A minibinder against a gammaproteobacterial tail fiber assembly protein

The surface covered by the binder ran from the target's N-terminal strands, across a short helix and a loop, to the start of a long helix. It offered aromatic and aliphatic side chains, exposed backbone and several glutamates. The binder was a three-helix miniprotein of 65 residues. All structures and binding effects described here were predicted by computer, and none was measured in the laboratory.

Target sequence: MGFKKEIYQGVEYHFPDTFASAEDYLGSLGDTVVSPSIELEMQWEQVRLKRDRLIASTDWTQMTDAPLDDAKKAEFTAYRQALRDIPQNSSDPDAVVWPEKPTV

Starting binder sequence: SESSEEEEARELAAEIAFMKEIIQLMKENGLSAEQKRAYKKYFMLVYQKNPKNPEVKALLIELLQ

This is the structural model for those sequences.
Amino acid sequence: MGFKKEIYQGVEYHFPDTFASAEDYLGSLGDTVVSPSIELEMQWEQVRLKRDRLIASTDWTQMTDAPLDDAKKAEFTAYRQALRDIPQNSSDPDAVVWPEKPTV
Amino acid sequence: SESSEEEEARELAAEIAFMKEIIQLMKENGLSAEQKRAYKKYFMLVYQKNPKNPEVKALLIELLQ
Repeated sequence: MGFKKEIYQGVEYHFPDTFASAEDYLGSLGDTVVSPSIELEMQWEQVRLKRDRLIASTDWTQMTDAPLDDAKKAEFTAYRQALRDIPQNSSDPDAVVWPEKPTV
Repeated sequence: SESSEEEEARELAAEIAFMKEIIQLMKENGLSAEQKRAYKKYFMLVYQKNPKNPEVKALLIELLQ
């Protein structure tokens, strides 16, 4: 299987050469439906990815030589715990409330 | 003649090759919101047909990042 590329309405699309055009490719996608259970599974996966990224961005605050006083370290520890609790606190990924990241 | 299983494997291999092309495009150039919406739907459809294939799932997750 080879690939084509076309500019369609100002956007460059790559698509399999089994389609006659970018318009045909996009039309075929619009005509198909992803099952609700797969949509929900991927929505939760995106929540997990965001959570993991936010936790990782604060890993430096947990090091013994981080330039933070005890109160600020405690704020980040609480923030990280709130992030870890997200899957336990919601049954709907759209209803997730993201904790506010502490300022440094 | 090619069996149904061989035809399905060839189709999946072609789908994976296309998914990898899109991931490479994303890494080199980024994707606009319109591009990402279309490719996300395609990846999800391949995943829906092959939910136990770890490579398909990994490619979908990579697109979502």

Each design was made from the best one so far, called the baseline, and its mutations were carried forward only if it improved on that baseline. All mutations were in the binder.

With Glu34Pro, the binder was expected to bind more tightly, and this design became the baseline. The glutamate, at the start of helix 2, had only grazed the target's Tyr13, whereas the proline rested against the target's Val11. That nonpolar contact may have helped, and proline is generally well tolerated in a helix's first turn.

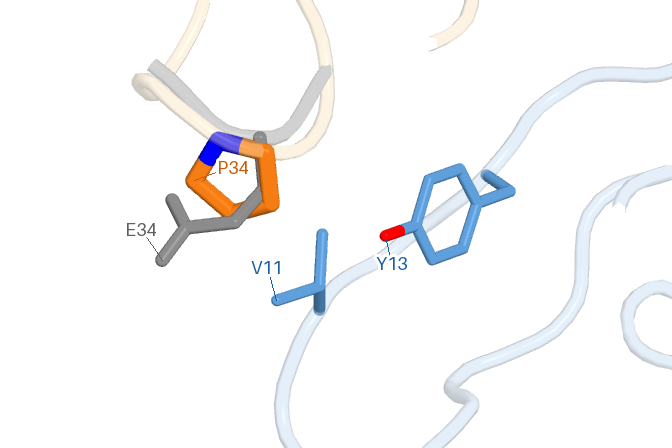
Glu34Pro near the target's Val11 and Tyr13, with the old side chain gray, the new one orange and target residues blue. Dashes in these pictures mark polar contacts in a single prediction; the discussion ignores those that don't recur across predictions.

Introducing Tyr39Phe and Leu64Phe was predicted to weaken binding. The binder adopted a different pose. In helix 2, Tyr39 had hydrogen-bonded to the backbone of the target's His14 and packed against its Tyr25; phenylalanine, lacking the hydroxyl, held no stable contact. In helix 3, Phe64 met the target's Glu41, Met42 and Glu45, where leucine had met Met42 and Gln46. Either mutation could have been responsible.

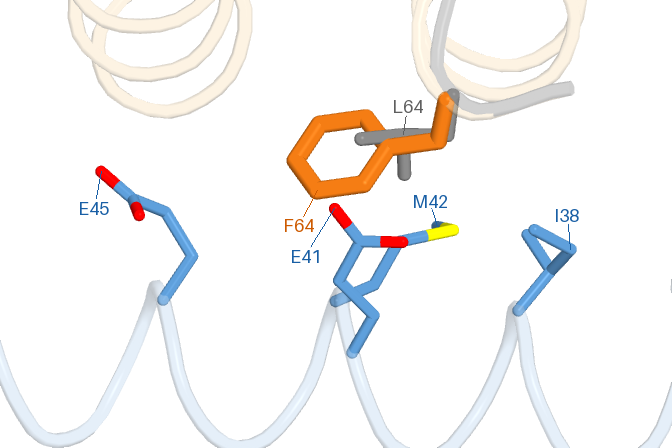
Leu64Phe with the target's Ile38, Glu41, Met42 and Glu45, the old binder overlaid on the new pose.

Against the baseline, the Pro34Asn and Tyr47Phe variant had a far looser predicted hold. Asn34 only brushed the target's Val11 and its neighbors. Phe47, in helix 2, kept the tyrosine's packing against the target's Ile38, Glu41 and Met42 but could not hydrogen-bond to Glu41. The pose shifted, and the binder's Phe18 lost the target's Phe3, Phe15 and Pro16.

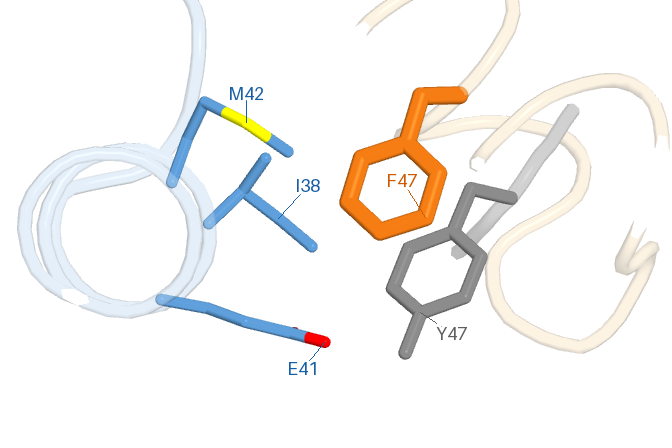
Tyr47Phe beside the target's Ile38, Glu41 and Met42.

With Leu25Met and Tyr39Leu, the binder was expected to bind far less tightly. Leu25, in helix 1, had lain against the target's His14, but in the resulting new pose neither mutated residue kept a steady contact. Leucine could supply neither the ring nor the hydroxyl of Tyr39, a plausible but unisolated cause.

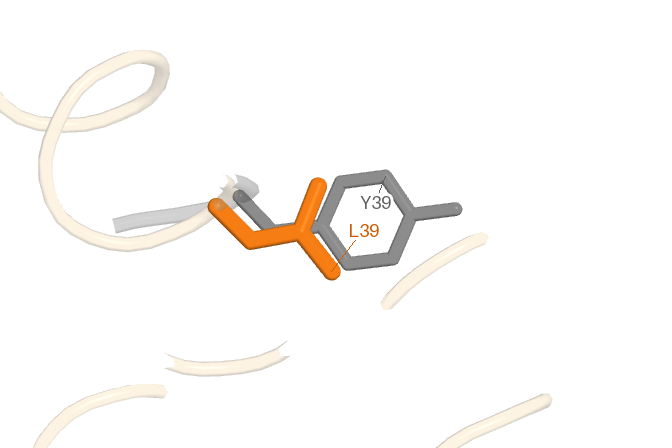
Tyr39Leu, with the old binder overlaid on the new pose and no target residue close enough to draw.

When Leu25Ile and Gln35Met were introduced, predicted binding stayed about the same. Ile25 still touched the target's His14. In helix 2, Met35 kept the contact with the target's Val11 and traded the glutamine's hydrogen bond to the Glu12 backbone for packing against Tyr13, perhaps an even exchange.

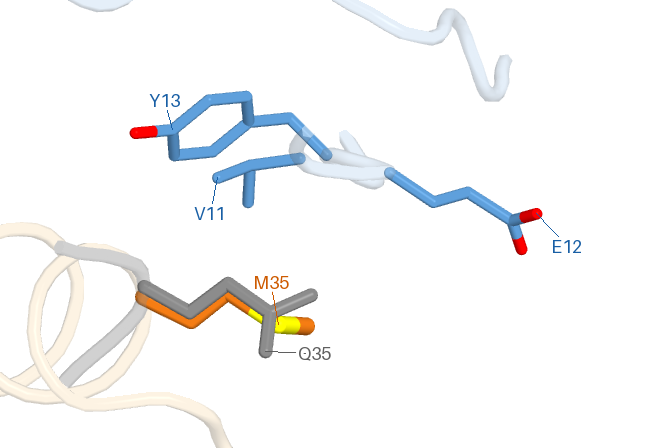
Gln35Met with the target's Val11, Glu12 and Tyr13.

The Ile61Leu variant's modelled hold was neither firmer nor looser than the baseline's. This helix 3 residue stayed against the target's Glu45 and also reached Leu49, an addition that apparently counted for little.

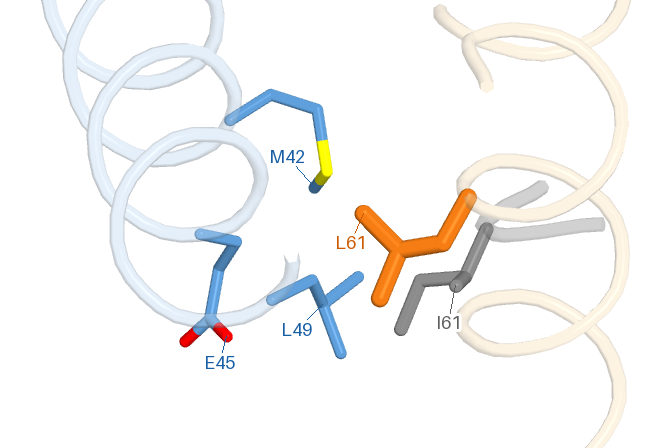
Ile61Leu near the target's Met42, Glu45 and Leu49.

With Met44Gln, the binder was expected to bind less tightly. From helix 2, the methionine had spread across the target's Val34, Ile38, Glu39 and Met42. Glutamine kept Val34 and Ile38 and hydrogen-bonded to the backbone of Val33 and Ser35, while the binder's Lys41 lost its bonds to the target backbone. The new polar contacts seemed a poor substitute for a flexible, nonpolar side chain on this largely greasy patch.

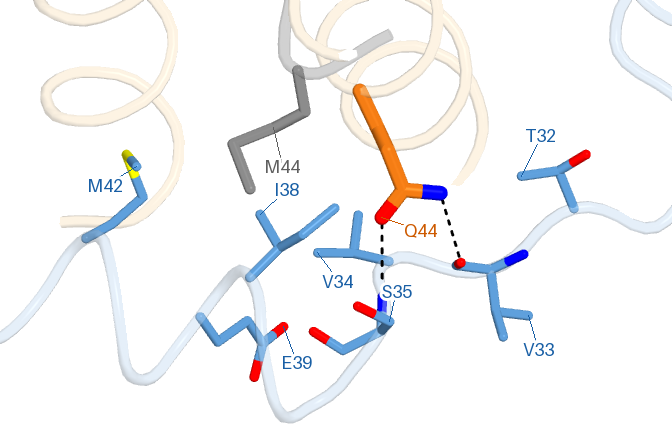
Met44Gln among target residues including Val33, Val34, Ser35, Ile38 and Met42.

Introducing Leu25Tyr and Gln48Lys was predicted to weaken binding greatly. The new tyrosine still met the target's His14. Gln48, in helix 2, had hydrogen-bonded to both the backbone and side chain of the target's Ser35 and packed against Ile38, whereas lysine only skimmed Val33. An amide can both donate and accept hydrogen bonds, which lysine's amine cannot, so this may have been the costlier mutation.

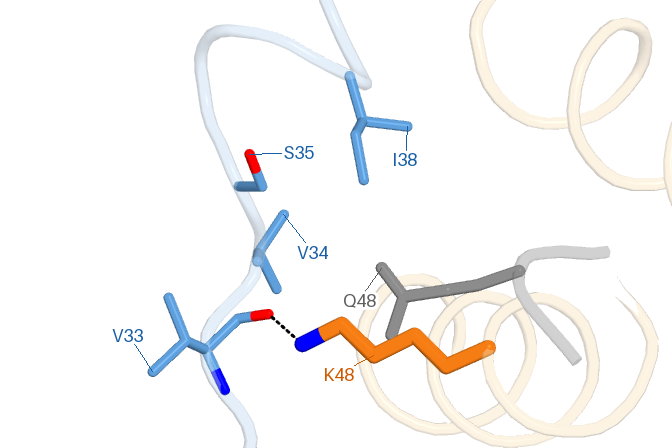
Gln48Lys with the target's Val33, Val34, Ser35 and Ile38.

Compared with the baseline, the Phe18Met and Tyr39Ile variant had a much looser computed hold. Phe18, in helix 1, had nestled among the target's Phe3, His14, Phe15 and Pro16, a natural setting for an aromatic ring. The pose changed and neither replacement made a lasting contact, leaving each one's share of the loss unknown.

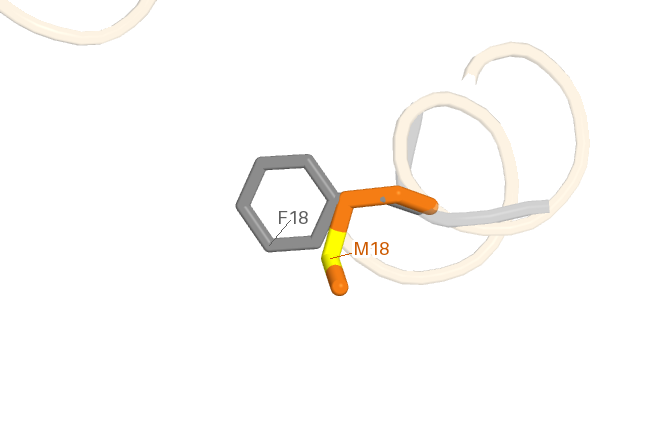
Phe18Met, with the old binder overlaid on the new pose and no target residue within drawing range.

With Tyr42His and Leu64Ala, the binder was expected to bind more tightly, and the pair joined Pro34 in the baseline. His42, in helix 2, kept the tyrosine's packing against the target's Tyr25 and Leu29, and added contact with Pro16 and a hydrogen bond to Tyr25. Ala64 gave up the target's Met42 and scarcely reached Gln46. The smaller, polar ring was a plausible source of the gain, though neither mutation was tried alone.

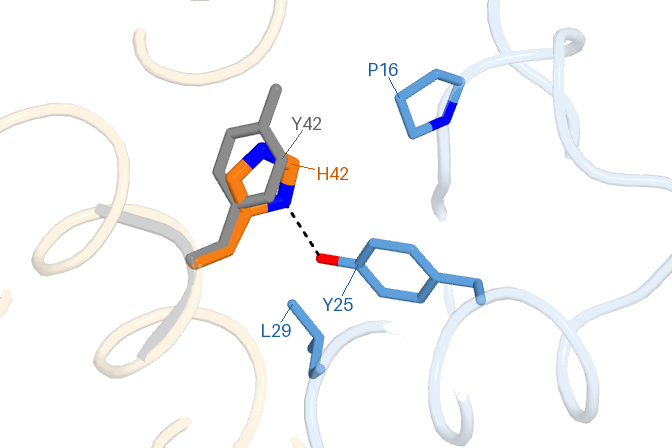
Tyr42His against the target's Pro16, Tyr25 and Leu29.

When Leu60Val was introduced, predicted binding stayed about the same. The shorter side chain still reached the target's Met42 from helix 3, apparently enough for this nonpolar contact.

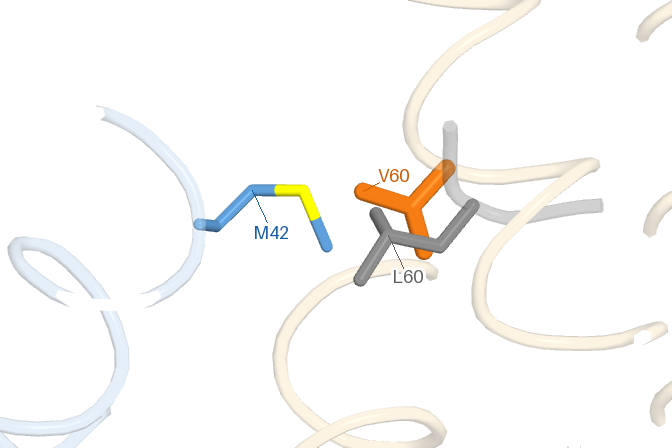
Leu60Val next to the target's Met42.

The Gln48Phe variant's predicted hold was far looser than the baseline's. The ring could not replace the amide's hydrogen bonds to the target's Ser35 and found no stable contact of its own. As in the Lys48 design, the binder's Lys41 also lost its bonds to the target's Leu29 and Thr32 backbone. This single mutation suggested that glutamine helped seat helix 2 along the target's loop.

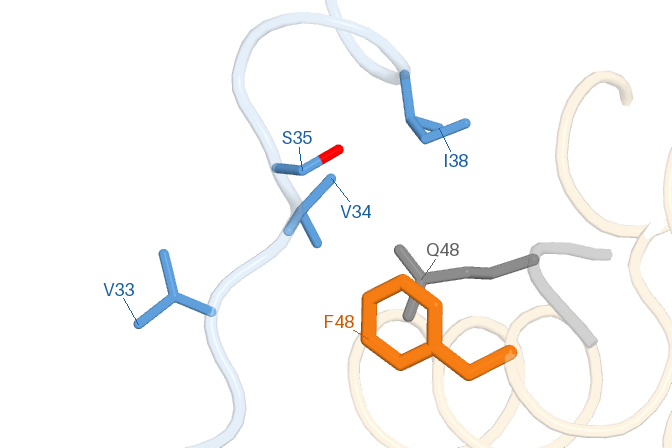
Gln48Phe with the target's Val33, Val34, Ser35 and Ile38.

With Glu11Gln and Pro34Glu, the binder was expected to bind about as tightly. Position 11, in helix 1, had no steady target contact in either form. The restored Glu34 now packed against the target's Val11, as proline had, so the earlier gain may have owed more to that contact than to proline itself.

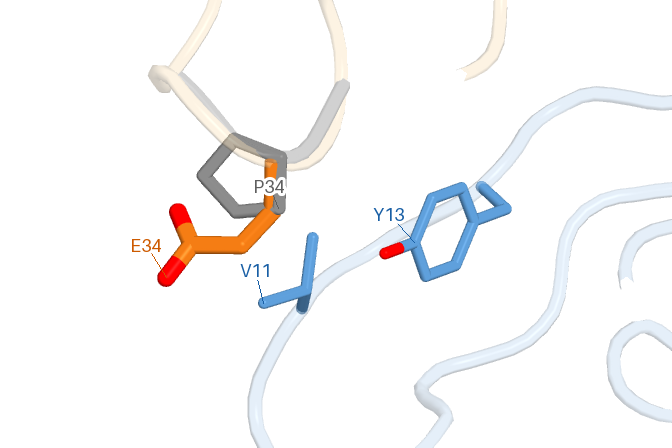
Pro34Glu near the target's Val11 and Tyr13.

Introducing Leu25Ile and Ile61Leu left predicted binding essentially unchanged. Ile25 stayed on the target's His14, while Leu61 moved from the target's Glu45 to Met42 and Leu49. Both sites seemed to accept either isomer.

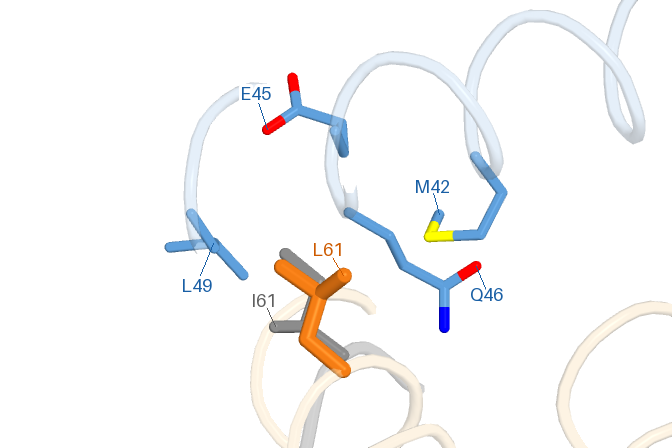
Ile61Leu among the target's Met42, Glu45, Gln46 and Leu49.

Relative to the baseline, the Glu21Leu and Ile22Phe variant had a looser modelled hold. In helix 1, Leu21 kept the glutamate's contact with the target's Phe3, and Phe22 packed against the target's His14, which isoleucine had hardly reached. The binder's Gln48 lost its bond to the target's Ser35 side chain, but that also happened in neutral designs, so the contacts did not explain the result.

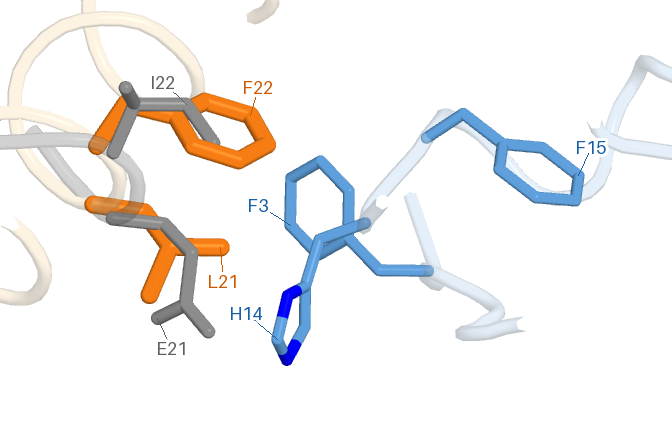
Glu21Leu and Ile22Phe beside the target's Phe3, His14 and Phe15.

With Ile61Leu alone, now in the His42 and Ala64 background, the binder was expected to bind about as tightly. Leucine simply took over the isoleucine's contact with the target's Glu45.

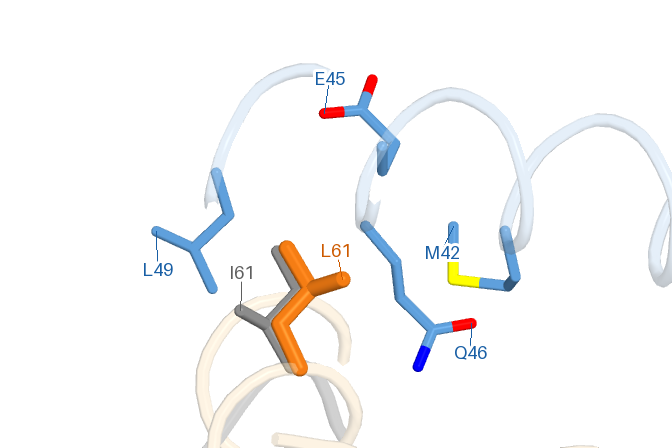
Ile61Leu with the target's Met42, Glu45, Gln46 and Leu49.

Introducing Lys41Arg and Met44Phe was predicted to weaken binding sharply. From helix 2, Lys41 had hydrogen-bonded to the backbone of the target's Leu29 and Thr32, but arginine only glanced off Leu29 and Met42. Phe44 left the target's Val34, Ile38 and Glu39 and lay against Met42 and Glu45. The pose shifted, perhaps because one or both bulkier side chains did not fit.

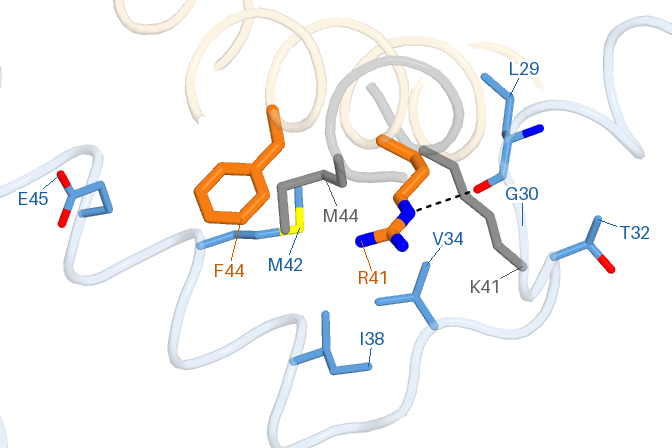
Lys41Arg and Met44Phe with target residues including Leu29, Thr32, Val34, Ile38, Met42 and Glu45.

Set against the baseline, the Leu45Tyr and Leu60Tyr variant had a looser predicted hold. Tyr45, in helix 2, kept the target's Thr32 but lost Val34, while Tyr60 remained on the target's Met42. The binder's Met44 lost the target's Ile38 and Met42, suggesting that one or both rings disturbed the packing around it.

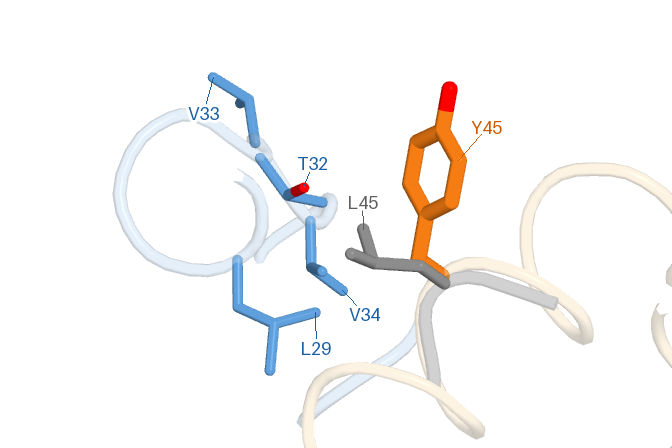
Leu45Tyr near the target's Leu29, Thr32, Val33 and Val34.

The best design overall carried Glu34Pro, Tyr42His and Leu64Ala. It was predicted to bind far better than the starting binder, and its interface was modelled with confidence.

Final binder sequence: SESSEEEEARELAAEIAFMKEIIQLMKENGLSAPQKRAYKKHFMLVYQKNPKNPEVKALLIELAQ

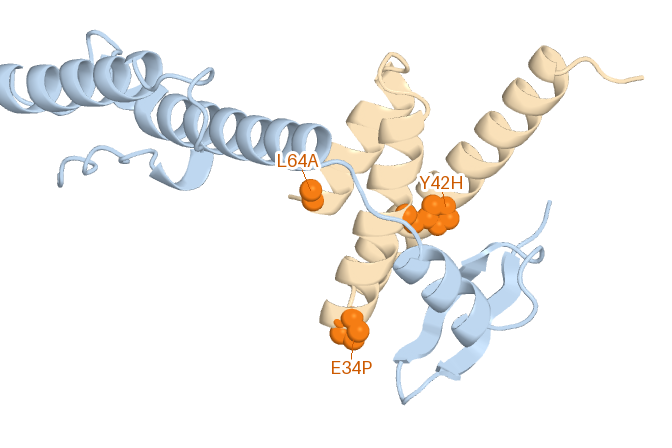
The final complex, with the target pale blue, the binder pale orange and side chains that differ from the start as orange spheres.

The predictions favored a binder anchored mainly through helix 2. The clearest preferences were for the amide of Gln48 at the target's Ser35 and for flexible, nonpolar Met44 across the target's Val34, Ile38 and Met42. Paired mutations also supported Lys41 bonding to the target's Leu29 and Thr32 backbone, aliphatic Leu45 on its Val34, and the small polar ring of His42 at its Tyr25. On similar evidence, they favored the hydroxyls of Tyr39 and Tyr47, directed at the target's His14 backbone and Glu41 respectively, and aromatic Phe18 among the target's N-terminal strands.

Binder position 34 appeared to benefit from reaching the target's Val11, while positions 25, 60 and 61 tolerated conservative aliphatic swaps and position 64 could be small. The predictions argued against replacing Gln48 or making position 44 polar and, less certainly, against removing Tyr39 or crowding positions 41, 44 and 45 with larger side chains.